The target is the ATP synthase F1 complex delta/epsilon subunit N-terminal domain-containing protein from the Microgenomates group.

Target sequence: MDPQTDTQFLQVKILSPKEVIFEGPVFAVSSKNTSGDFDILPQHANFITLLQGVPITVKKPKNETATFNFPLAIIYASNNKVTIFTEIQLDFGPN

Starting antibody Fv, numbered sequentially along each chain: VH: EVQLVESGGGLVQPGGSLRLSCAASGFTIDGYMMHWVRQAPGKGLEWVASILPGFSLTYYADSVKGRFTISADTSKNTAYLQMNSLRAEDTAVYYCARQDFDPDSDTTRYYWGQGTLVTVSS VL: DIQMTQSPSSLSASVGDRVTITCRASQSSSSSVAWYQQKPGKAPKLLIYSTSNLESGVPSRFSGSRSGTDFTLTISSLQPEDFATYYCQQSGRGLLTPWTFGQGTKVEIK

Predicted starting complex, target first:
């Protein structure tokens, strides 16, 4: 038995090249990609996706939500950890 | 075991074209950032281009933008660098590299191939 | 972009010496700095990843550290096989951030 397992939360970190924009426990990360709407919940399978010009919503404790808007973001989810890389200074598309 | 094998280098005249390949084994390339890095004779390392295979996300160094195209074919587990309008200053050993980010440990590791030589000369 | 200024550009040392190579980032906060060893005609060999983690199979005489924007590679007791060129590398906080390398430090026999 493991009553101290933190399976009710994701540990989320949202990063830009210069700073940590957000860090903390959340119940869910929600957005959409080219396959449609998605939620990342605790104990979710490993997941990577690219987001372009869509909001990212985190559901925090006490029924609080926060919404973040970036022109581009990559989400890495593994176990109960989610790292979101943002504000990428790149030219996309044809060279 | 993770391996990256570059090929397609050779001698080419200025203004010519070459396509480099980076064949990956021991992992699938979709979901890993893949990079090309070059080193001119007697010089340091210069990043060239990056791709996130499966997501059509690419970016380039200013020195090659408009002339080079990075791509990947996940069904062949291979990344490519199409080099057009080659110049003498593009002469270098070209390396392929894989970037691994692990959110659990918050660390990033790198795996490199052996390199392939491109010589741009009259 | 974050520039990496590596010093010294070259040094001469004897077997057994303690060698220190420094890279300074142009801005505070870099999420990943790696150190490479390169011998003539060979691909770069990863020594240190994420600032201070020793790559598997790399001797423990190699270590990495950070103080503010200064990143340091240390060889505690130089060995004959350590005469090579060393590079630092950073990729910022993201996987899509352009890579930047220090210009290299050539370690030569005194």
């Amino acid at each position: 038995m493991d009553p101290q397992t933190d399976t009710q939360f994701l540990q989320v970190k949202i990063l830009s090249p210069k700073e940590v924009i957000f860090e903390g426990p959340v119940f869910a990360v929600s957005s959409k990609n080219t396959s449609g709407d998605f939620d990342i919940l605790p104990q979710h399978a490993n997941f990577i996706t690219l987001l372009q010009g869509v909001p990212i919503t985190v559901k925090k404790p006490k029924n609080e939500t926060a919404t973040f808007n970036f022109p581009l973001a990559i989400i890495y989810a593994s176990n109960n950890k989610v790292t979101i890389f943002t504000e990428i200074q790149l030219d996309f598309g044809p060279n | 075991e993770v391996q990256l094998v570059e090929s397609g280098g050779g001698l080419v005249q200025p203004g010519g074209s070459l396509r480099l390949s980076c064949a990956a084994s021991g992992f699938t390339i979709d979901g890993y950032m893949m990079h090309w890095v070059r080193q001119a004779p007697g010089k340091g390392l210069e990043w060239v281009a990056s791709i996130l295979p499966g997501f059509s996300l690419t970016y380039y160094a200013d020195s090659v933008k408009g002339r080079f195209t990075i791509s990947a074919d996940t069904s062949k587990n291979t990344a490519y660098l199409q080099m057009n309008s080659l110049r003498a200053e593009d002469t270098a050993v070209y390396y392929c590299a894989r970037q691994d980010f692990d959110p659990d440990s918050d660390t990033t590791r790198y795996y490199w191939g052996q390199g392939t030589l491109v010589t741009v000369s009259s | 972009d974050i520039q990496m200024t590596q010093s010294p550009s070259s040094l001469s040392a004897s077997v057994g010496d303690r060698v220190t190579i420094t890279c300074r980032a142009s801005q505070s906060s870099s999420s990943s700095v790696a150190w490479y060893q390169q011998k003539p005609g060979k691909a770069p060999k990863l020594l240190i990843y994420s600032t201070s983690n020793l790559e598997s199979g790399v001797p423990s005489r190699f270590s990495g550290s950070r103080s503010g924007t200064d990143f340091t590679l240390t060889i505690s007791s130089l060995q004959p096989e350590d005469f090579a060129t060393y590079y630092c590398q950073q990729s910022g906080r993201g996987l899509l951030t352009p890579w930047t390398f220090g210009q290299g430090t050539k370690v030569e026999i005194k």

Every structure and binding change here is computed, not measured.

Our first candidate carries heavy-chain L52E and D106L, and the predicted effect on target engagement is a large drop. In the parent, our best design so far, heavy-chain Leu52 grazes the target's Ile48 and Ile74, while Asp106 in CDR-H3 forms a salt bridge with target Lys13. The candidate has no reliable pose, perhaps because it removes that bridge and puts a charge beside hydrophobic residues.

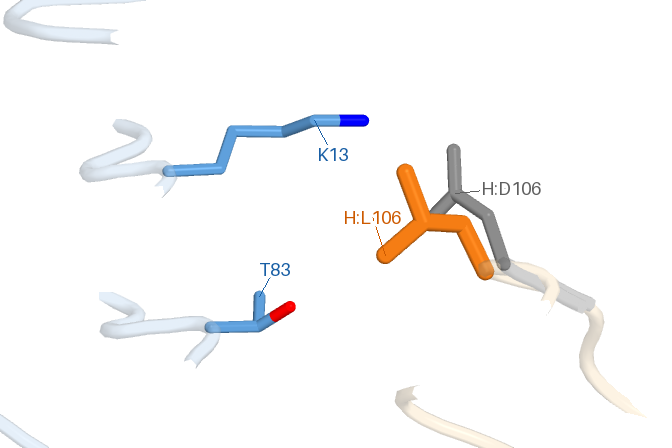
Heavy-chain D106L laid onto the parent's pose, with the old side chain gray, the new one orange, and target Lys13 and Thr83 blue. Each close-up shows one of several predicted models, with close polar atoms joined by dashes; a bond that most other predictions lack is treated as absent in the text.

Let's talk about heavy-chain F55H, L57S and T58H with light-chain Q27G. They badly hurt predicted binding. In the parent's CDR-H2, Phe55 rests on target Thr49 and Leu50, and Leu57 on target Leu50 and Phe92; the other two positions hardly touch. The candidate cannot be placed with confidence, plausibly because polar side chains replace hydrophobic packing.

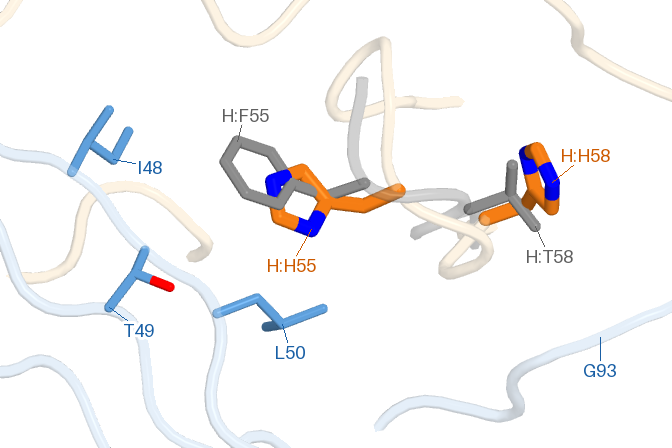
Heavy-chain T58H and F55H laid onto the parent's pose, near target Ile48, Thr49, Leu50 and Gly93.

Combining heavy-chain L57M and Y59W with light-chain L96F and P98W is likely a major setback. The parent's light-chain Leu96 fits against target Ile74, Ile88 and Leu90, with heavy-chain Tyr59 also on Leu90, while light-chain Pro98 makes no lasting contact. No convincing pose emerges, so we can only suspect that the larger rings crowd this patch.

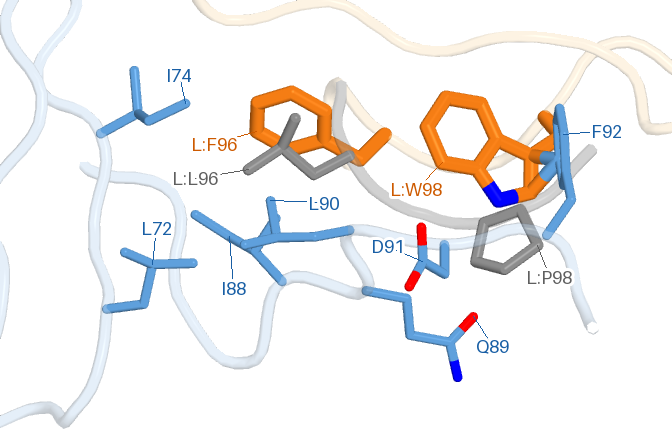
Light-chain L96F and P98W near target Ile74, Ile88 and Leu90.

Versus the parent, the heavy-chain L52R and L57Q candidate is predicted to be a far weaker binder. Both CDR-H2 leucines face hydrophobic target residues, and without them the pose is uncertain. Either charge at heavy-chain 52 has now accompanied a large loss, suggesting a preference for nonpolar side chains.

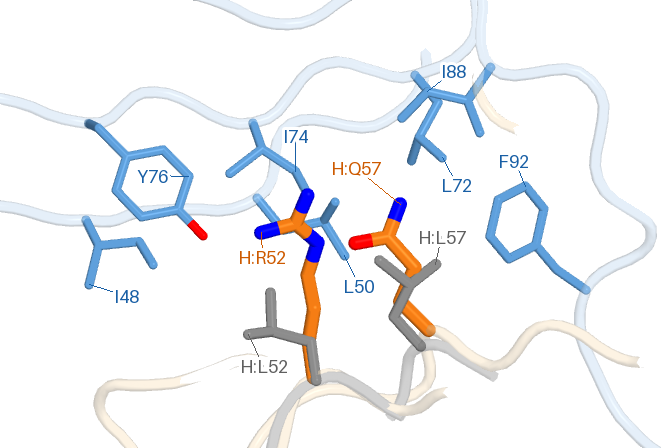
Heavy-chain L52R and L57Q laid onto the parent's pose, near target Ile48, Leu50, Ile74 and Phe92.

Heavy-chain D104W with light-chain S29L comes out as affinity-enhancing in the prediction. In CDR-H3, Asp104 hydrogen-bonds to target Ser78, Asn79 and Lys81. The tryptophan instead lies across target Gln11, Val12, Lys13 and Lys81 and hydrogen-bonds to Thr83. The pose shifts, bringing heavy-chain Phe55 onto target Ile48 and Ile74. Light-chain Leu29 has no steady contact, so a broad ring covering the target's strands is a plausible explanation, though not tested alone. This candidate becomes the parent.

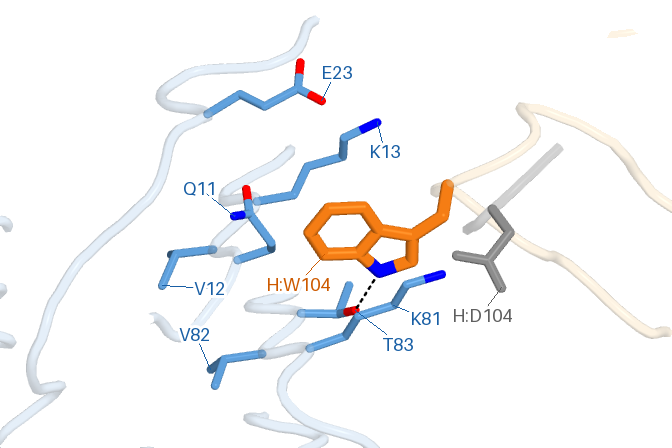
Heavy-chain D104W near target Gln11, Val12, Lys13, Lys81 and Thr83, with the old binder laid onto the new pose.

Now take a candidate carrying heavy-chain L52F and Y59W, which falls far below the parent in modelled binding. The phenylalanine reaches target Ile48. The tryptophan bonds to the backbone of target Gln89 and still touches Leu90, but gives up the tyrosine's packing against Gln89 and Asp91. Heavy-chain Phe101 also leaves target Leu15, so the added bulk may disturb the fit.

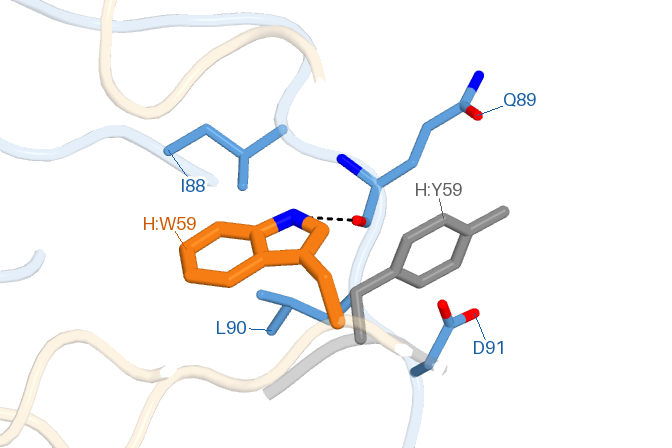
Heavy-chain Y59W near target Gln89, Leu90 and Asp91.

With heavy-chain F55Y and light-chain S30R, R93Y and G94F, predicted engagement is sharply reduced. The light chain actually gains contacts, with its Tyr93 bonding to the backbone of target Leu15 and Thr86. But the pose shifts: heavy-chain Tyr55 loses target Thr49, Leu50 and Ile74, and heavy-chain bonds to target Gln89 and Asp91 disappear. Those losses may outweigh the gains.

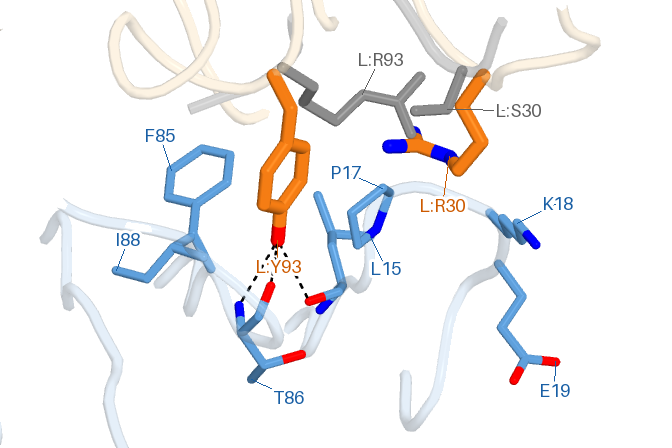
Light-chain R93Y and S30R near target Leu15, Pro17, Lys18 and Thr86, with the old binder laid onto the new pose.

Let's turn to heavy-chain G31L, M33E and W104D with light-chain R93Y. They hurt predicted binding. Heavy-chain Leu31 reaches target Ile48, light-chain Tyr93 adds packing, and heavy-chain Glu33 finds no steady partner. Heavy-chain Asp104 recovers its old hydrogen bonds but surrenders the tryptophan's packing, which fits the idea that the ring is worth more.

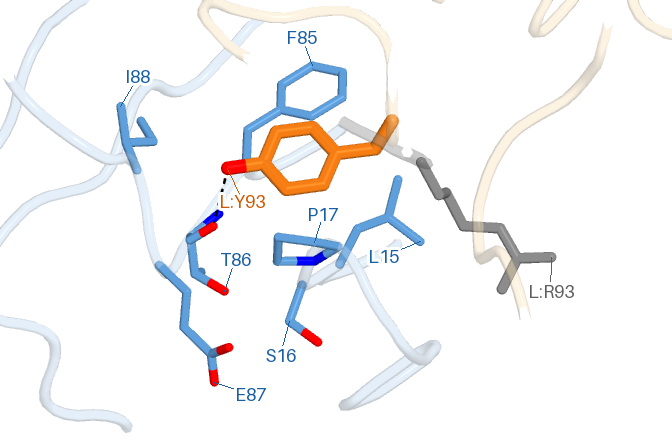
Light-chain R93Y near target Leu15, Pro17, Phe85 and Thr86.

Heavy-chain T58Y and S105A with light-chain L29S and S31I are likely an improvement. In CDR-H2, Tyr58 keeps the threonine's backbone-to-backbone bond with target Asp91, lays its ring along Asp91, Phe92 and Gly93, and bonds to the Gly93 backbone. Light-chain Arg93 meanwhile loosens from target Leu15 and Pro17. The other replacements make no steady contact, so the tyrosine may be responsible, but we cannot separate them. All four carry forward, returning light-chain 29 to serine.

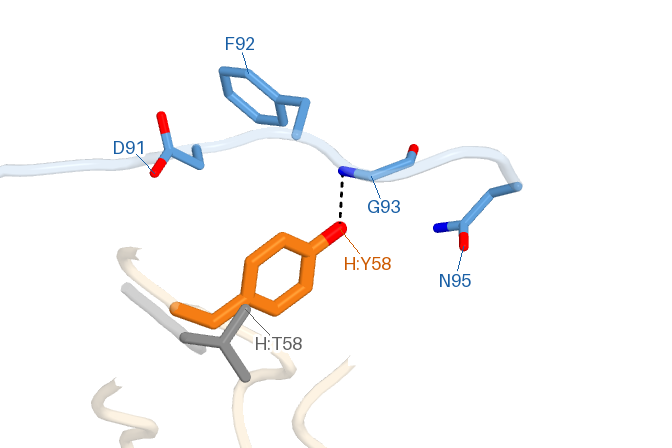
Heavy-chain T58Y near target Asp91, Phe92 and Gly93.

Against this new parent, a candidate with heavy-chain L57I and Y59H and light-chain S30R and L95V is expected to bind more weakly. Heavy-chain Ile57 keeps target Leu90, and light-chain Arg30 reaches target Lys18. However, heavy-chain His59 loses Leu90, the shorter light-chain Val95 misses target Ile74, and light-chain Leu96 slips off target Ile88. Thinner hydrophobic packing is a reasonable reading.

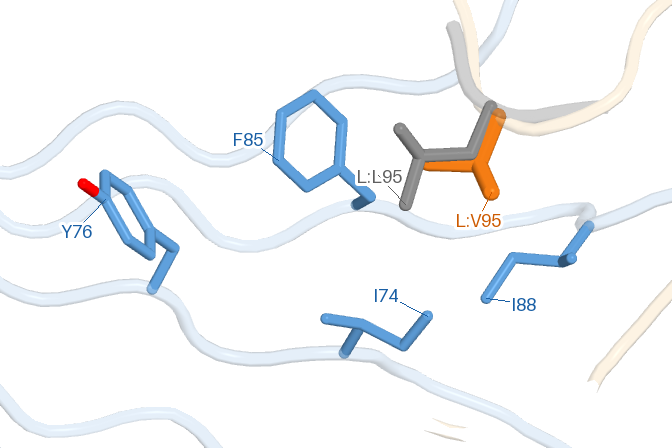
Light-chain L95V near target Ile74, Phe85 and Ile88.

Heavy-chain Y58R with light-chain L96I is computed to be strongly affinity-reducing. The parent's tyrosine lines the target's Asp91 loop, and its leucine touches target Ile88. Arginine might seem a natural partner for aspartate, but no trustworthy pose results. Losing the ring, branching closer to the CDR-L3 backbone, or both could be responsible.

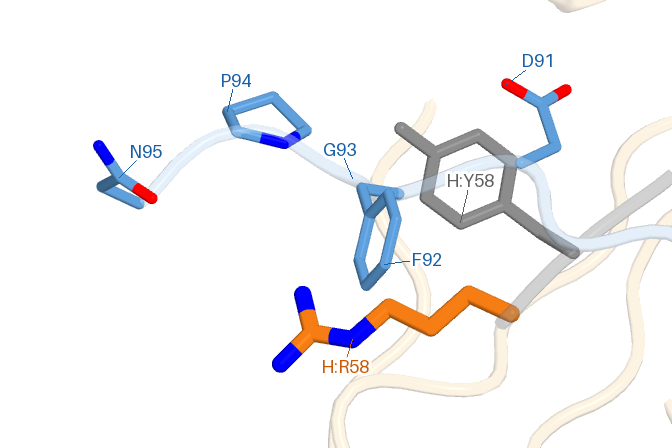
Heavy-chain Y58R near target Asp91, Phe92 and Gly93.

Next comes a candidate carrying heavy-chain P103T and light-chain L95Y, which greatly underperforms the parent in predicted binding. The parent's proline sits against target Leu15 and Phe85, and its leucine against target Ile74, Phe85 and Ile88. The new pose is unresolved. Threonine may loosen CDR-H3, and tyrosine may be too large for the leucine's place.

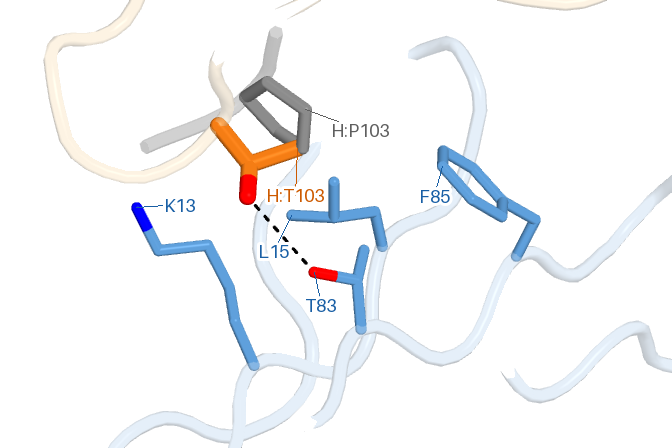
Heavy-chain P103T near target Lys13, Leu15 and Phe85.

For heavy-chain I29L with light-chain R93K, predicted engagement improves on the parent. Heavy-chain 29, in CDR-H1, has no steady contact before or after, and the lysine in CDR-L3 only brushes target Leu15, Ser16 and Pro17, like the arginine. Some packing elsewhere is even lost, so the contacts do not explain the gain. Both replacements join the parent.

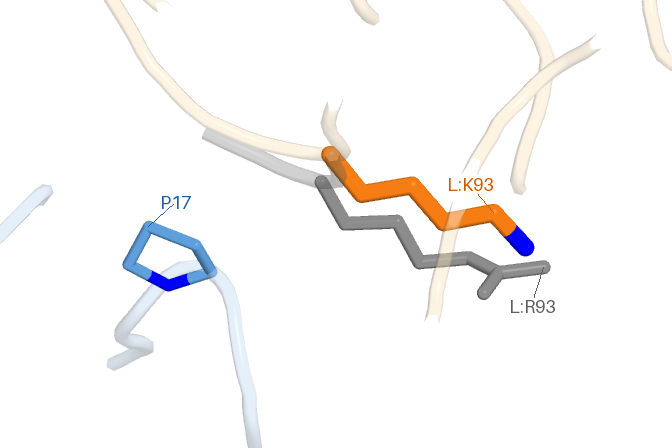
Light-chain R93K near target Pro17.

Let's consider heavy-chain F55I and W104M. They severely hurt modelled binding. The parent's phenylalanine covers target Ile48 through Leu50, and its tryptophan spans the strands bearing target Lys13 and Lys81. Both replacements are hydrophobic, yet no dependable pose remains, suggesting that a flat aromatic face matters at one or both sites.

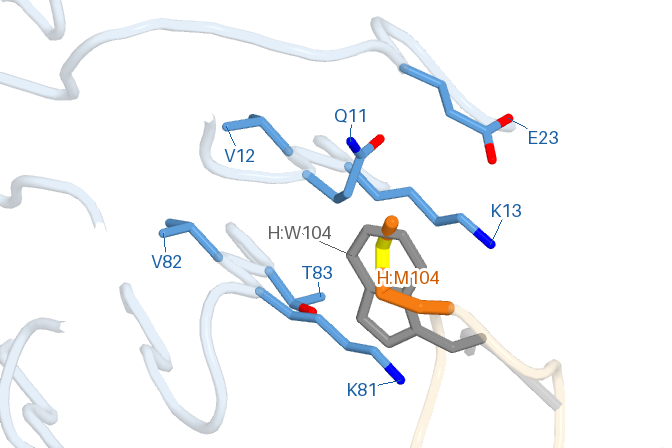
Heavy-chain W104M near target Gln11, Lys13, Lys81 and Thr83.

Heavy-chain T107S with light-chain K93R is likely a setback. Heavy-chain 107 makes no lasting contact either way, the arginine only skims target Leu15 through Pro17, and heavy-chain Tyr59 even regains target Leu90. The contacts offer no explanation, though lysine at light-chain 93 is again in the favored design.

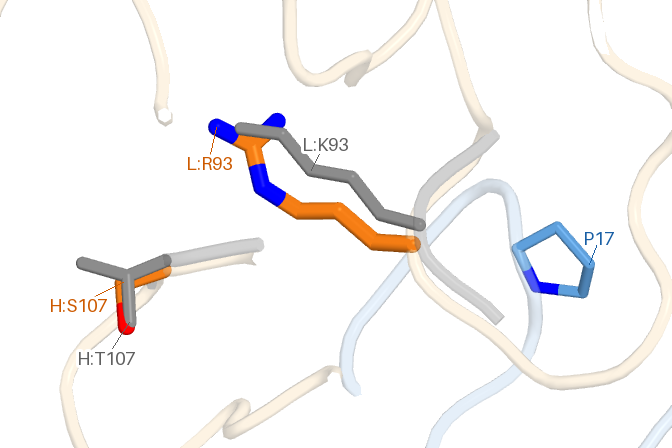
Light-chain K93R and heavy-chain T107S, with target Pro17.

Versus the parent, the light-chain S30K and S32G candidate is the weaker predicted binder. Neither new CDR-L1 residue holds a contact. Elsewhere some contacts form, but heavy-chain Leu57 leaves target Ile74, heavy-chain Pro103 leaves target Phe85, and light-chain Leu95 leaves target Ile88. The effect may be indirect, and the parent stays.

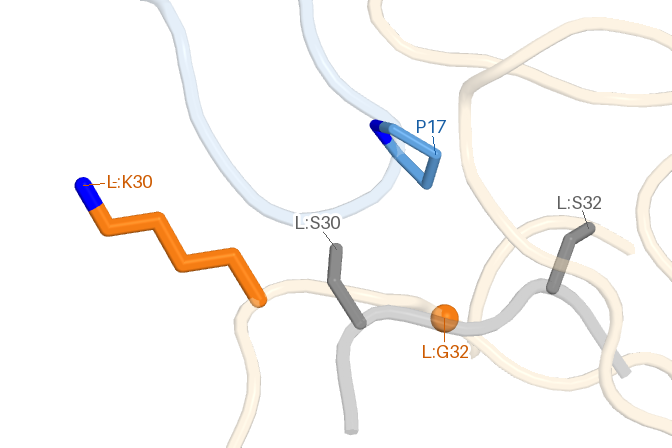
Light-chain S30K and S32G, with target Pro17.

The best design overall therefore carries heavy-chain I29L, T58Y, D104W and S105A with light-chain S31I and R93K. It is predicted to bind far better than the start, with a confidently modelled interface.

Its sequence: VH: EVQLVESGGGLVQPGGSLRLSCAASGFTLDGYMMHWVRQAPGKGLEWVASILPGFSLYYYADSVKGRFTISADTSKNTAYLQMNSLRAEDTAVYYCARQDFDPWADTTRYYWGQGTLVTVSS VL: DIQMTQSPSSLSASVGDRVTITCRASQSSSISVAWYQQKPGKAPKLLIYSTSNLESGVPSRFSGSRSGTDFTLTISSLQPEDFATYYCQQSGKGLLTPWTFGQGTKVEIK

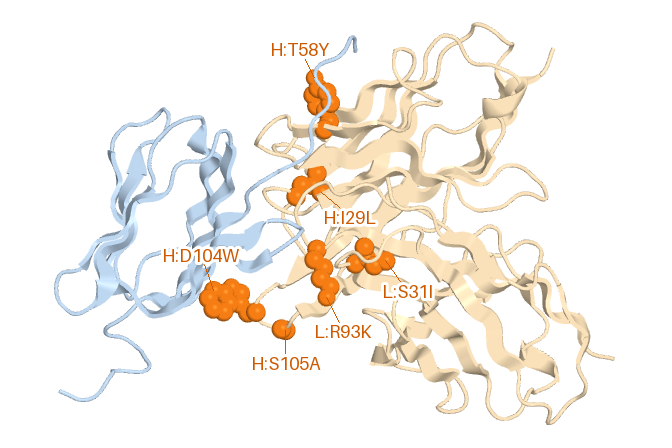
The final complex, with the target pale blue, the binder pale orange, and side chains that differ from the start as orange spheres.

So what does this target want? The predictions favor aromatic side chains on the heavy chain: Trp104 across the strands around target Lys13 and Thr83, Phe55 on target Ile48 through Leu50, and Tyr58 and Tyr59 at target Asp91, which also forms a salt bridge with heavy-chain Lys65. They favor closely fitted nonpolar residues over the target's Leu15, Ile74, Phe85, Ile88 and Leu90, supplied by heavy-chain Leu57, Phe101 and Pro103 and light-chain Leu95 and Leu96. They also lean toward lysine at light-chain 93, for reasons the contacts do not reveal.

Because replacements always come in groups here, the cautions are inferences. Avoid charge or extra bulk at heavy-chain 52, polar side chains at heavy-chain 57, swapping out the contacting aromatics, and reshaping the CDR-L3 leucines. Be wary, too, of any new contact that costs the packing already in place.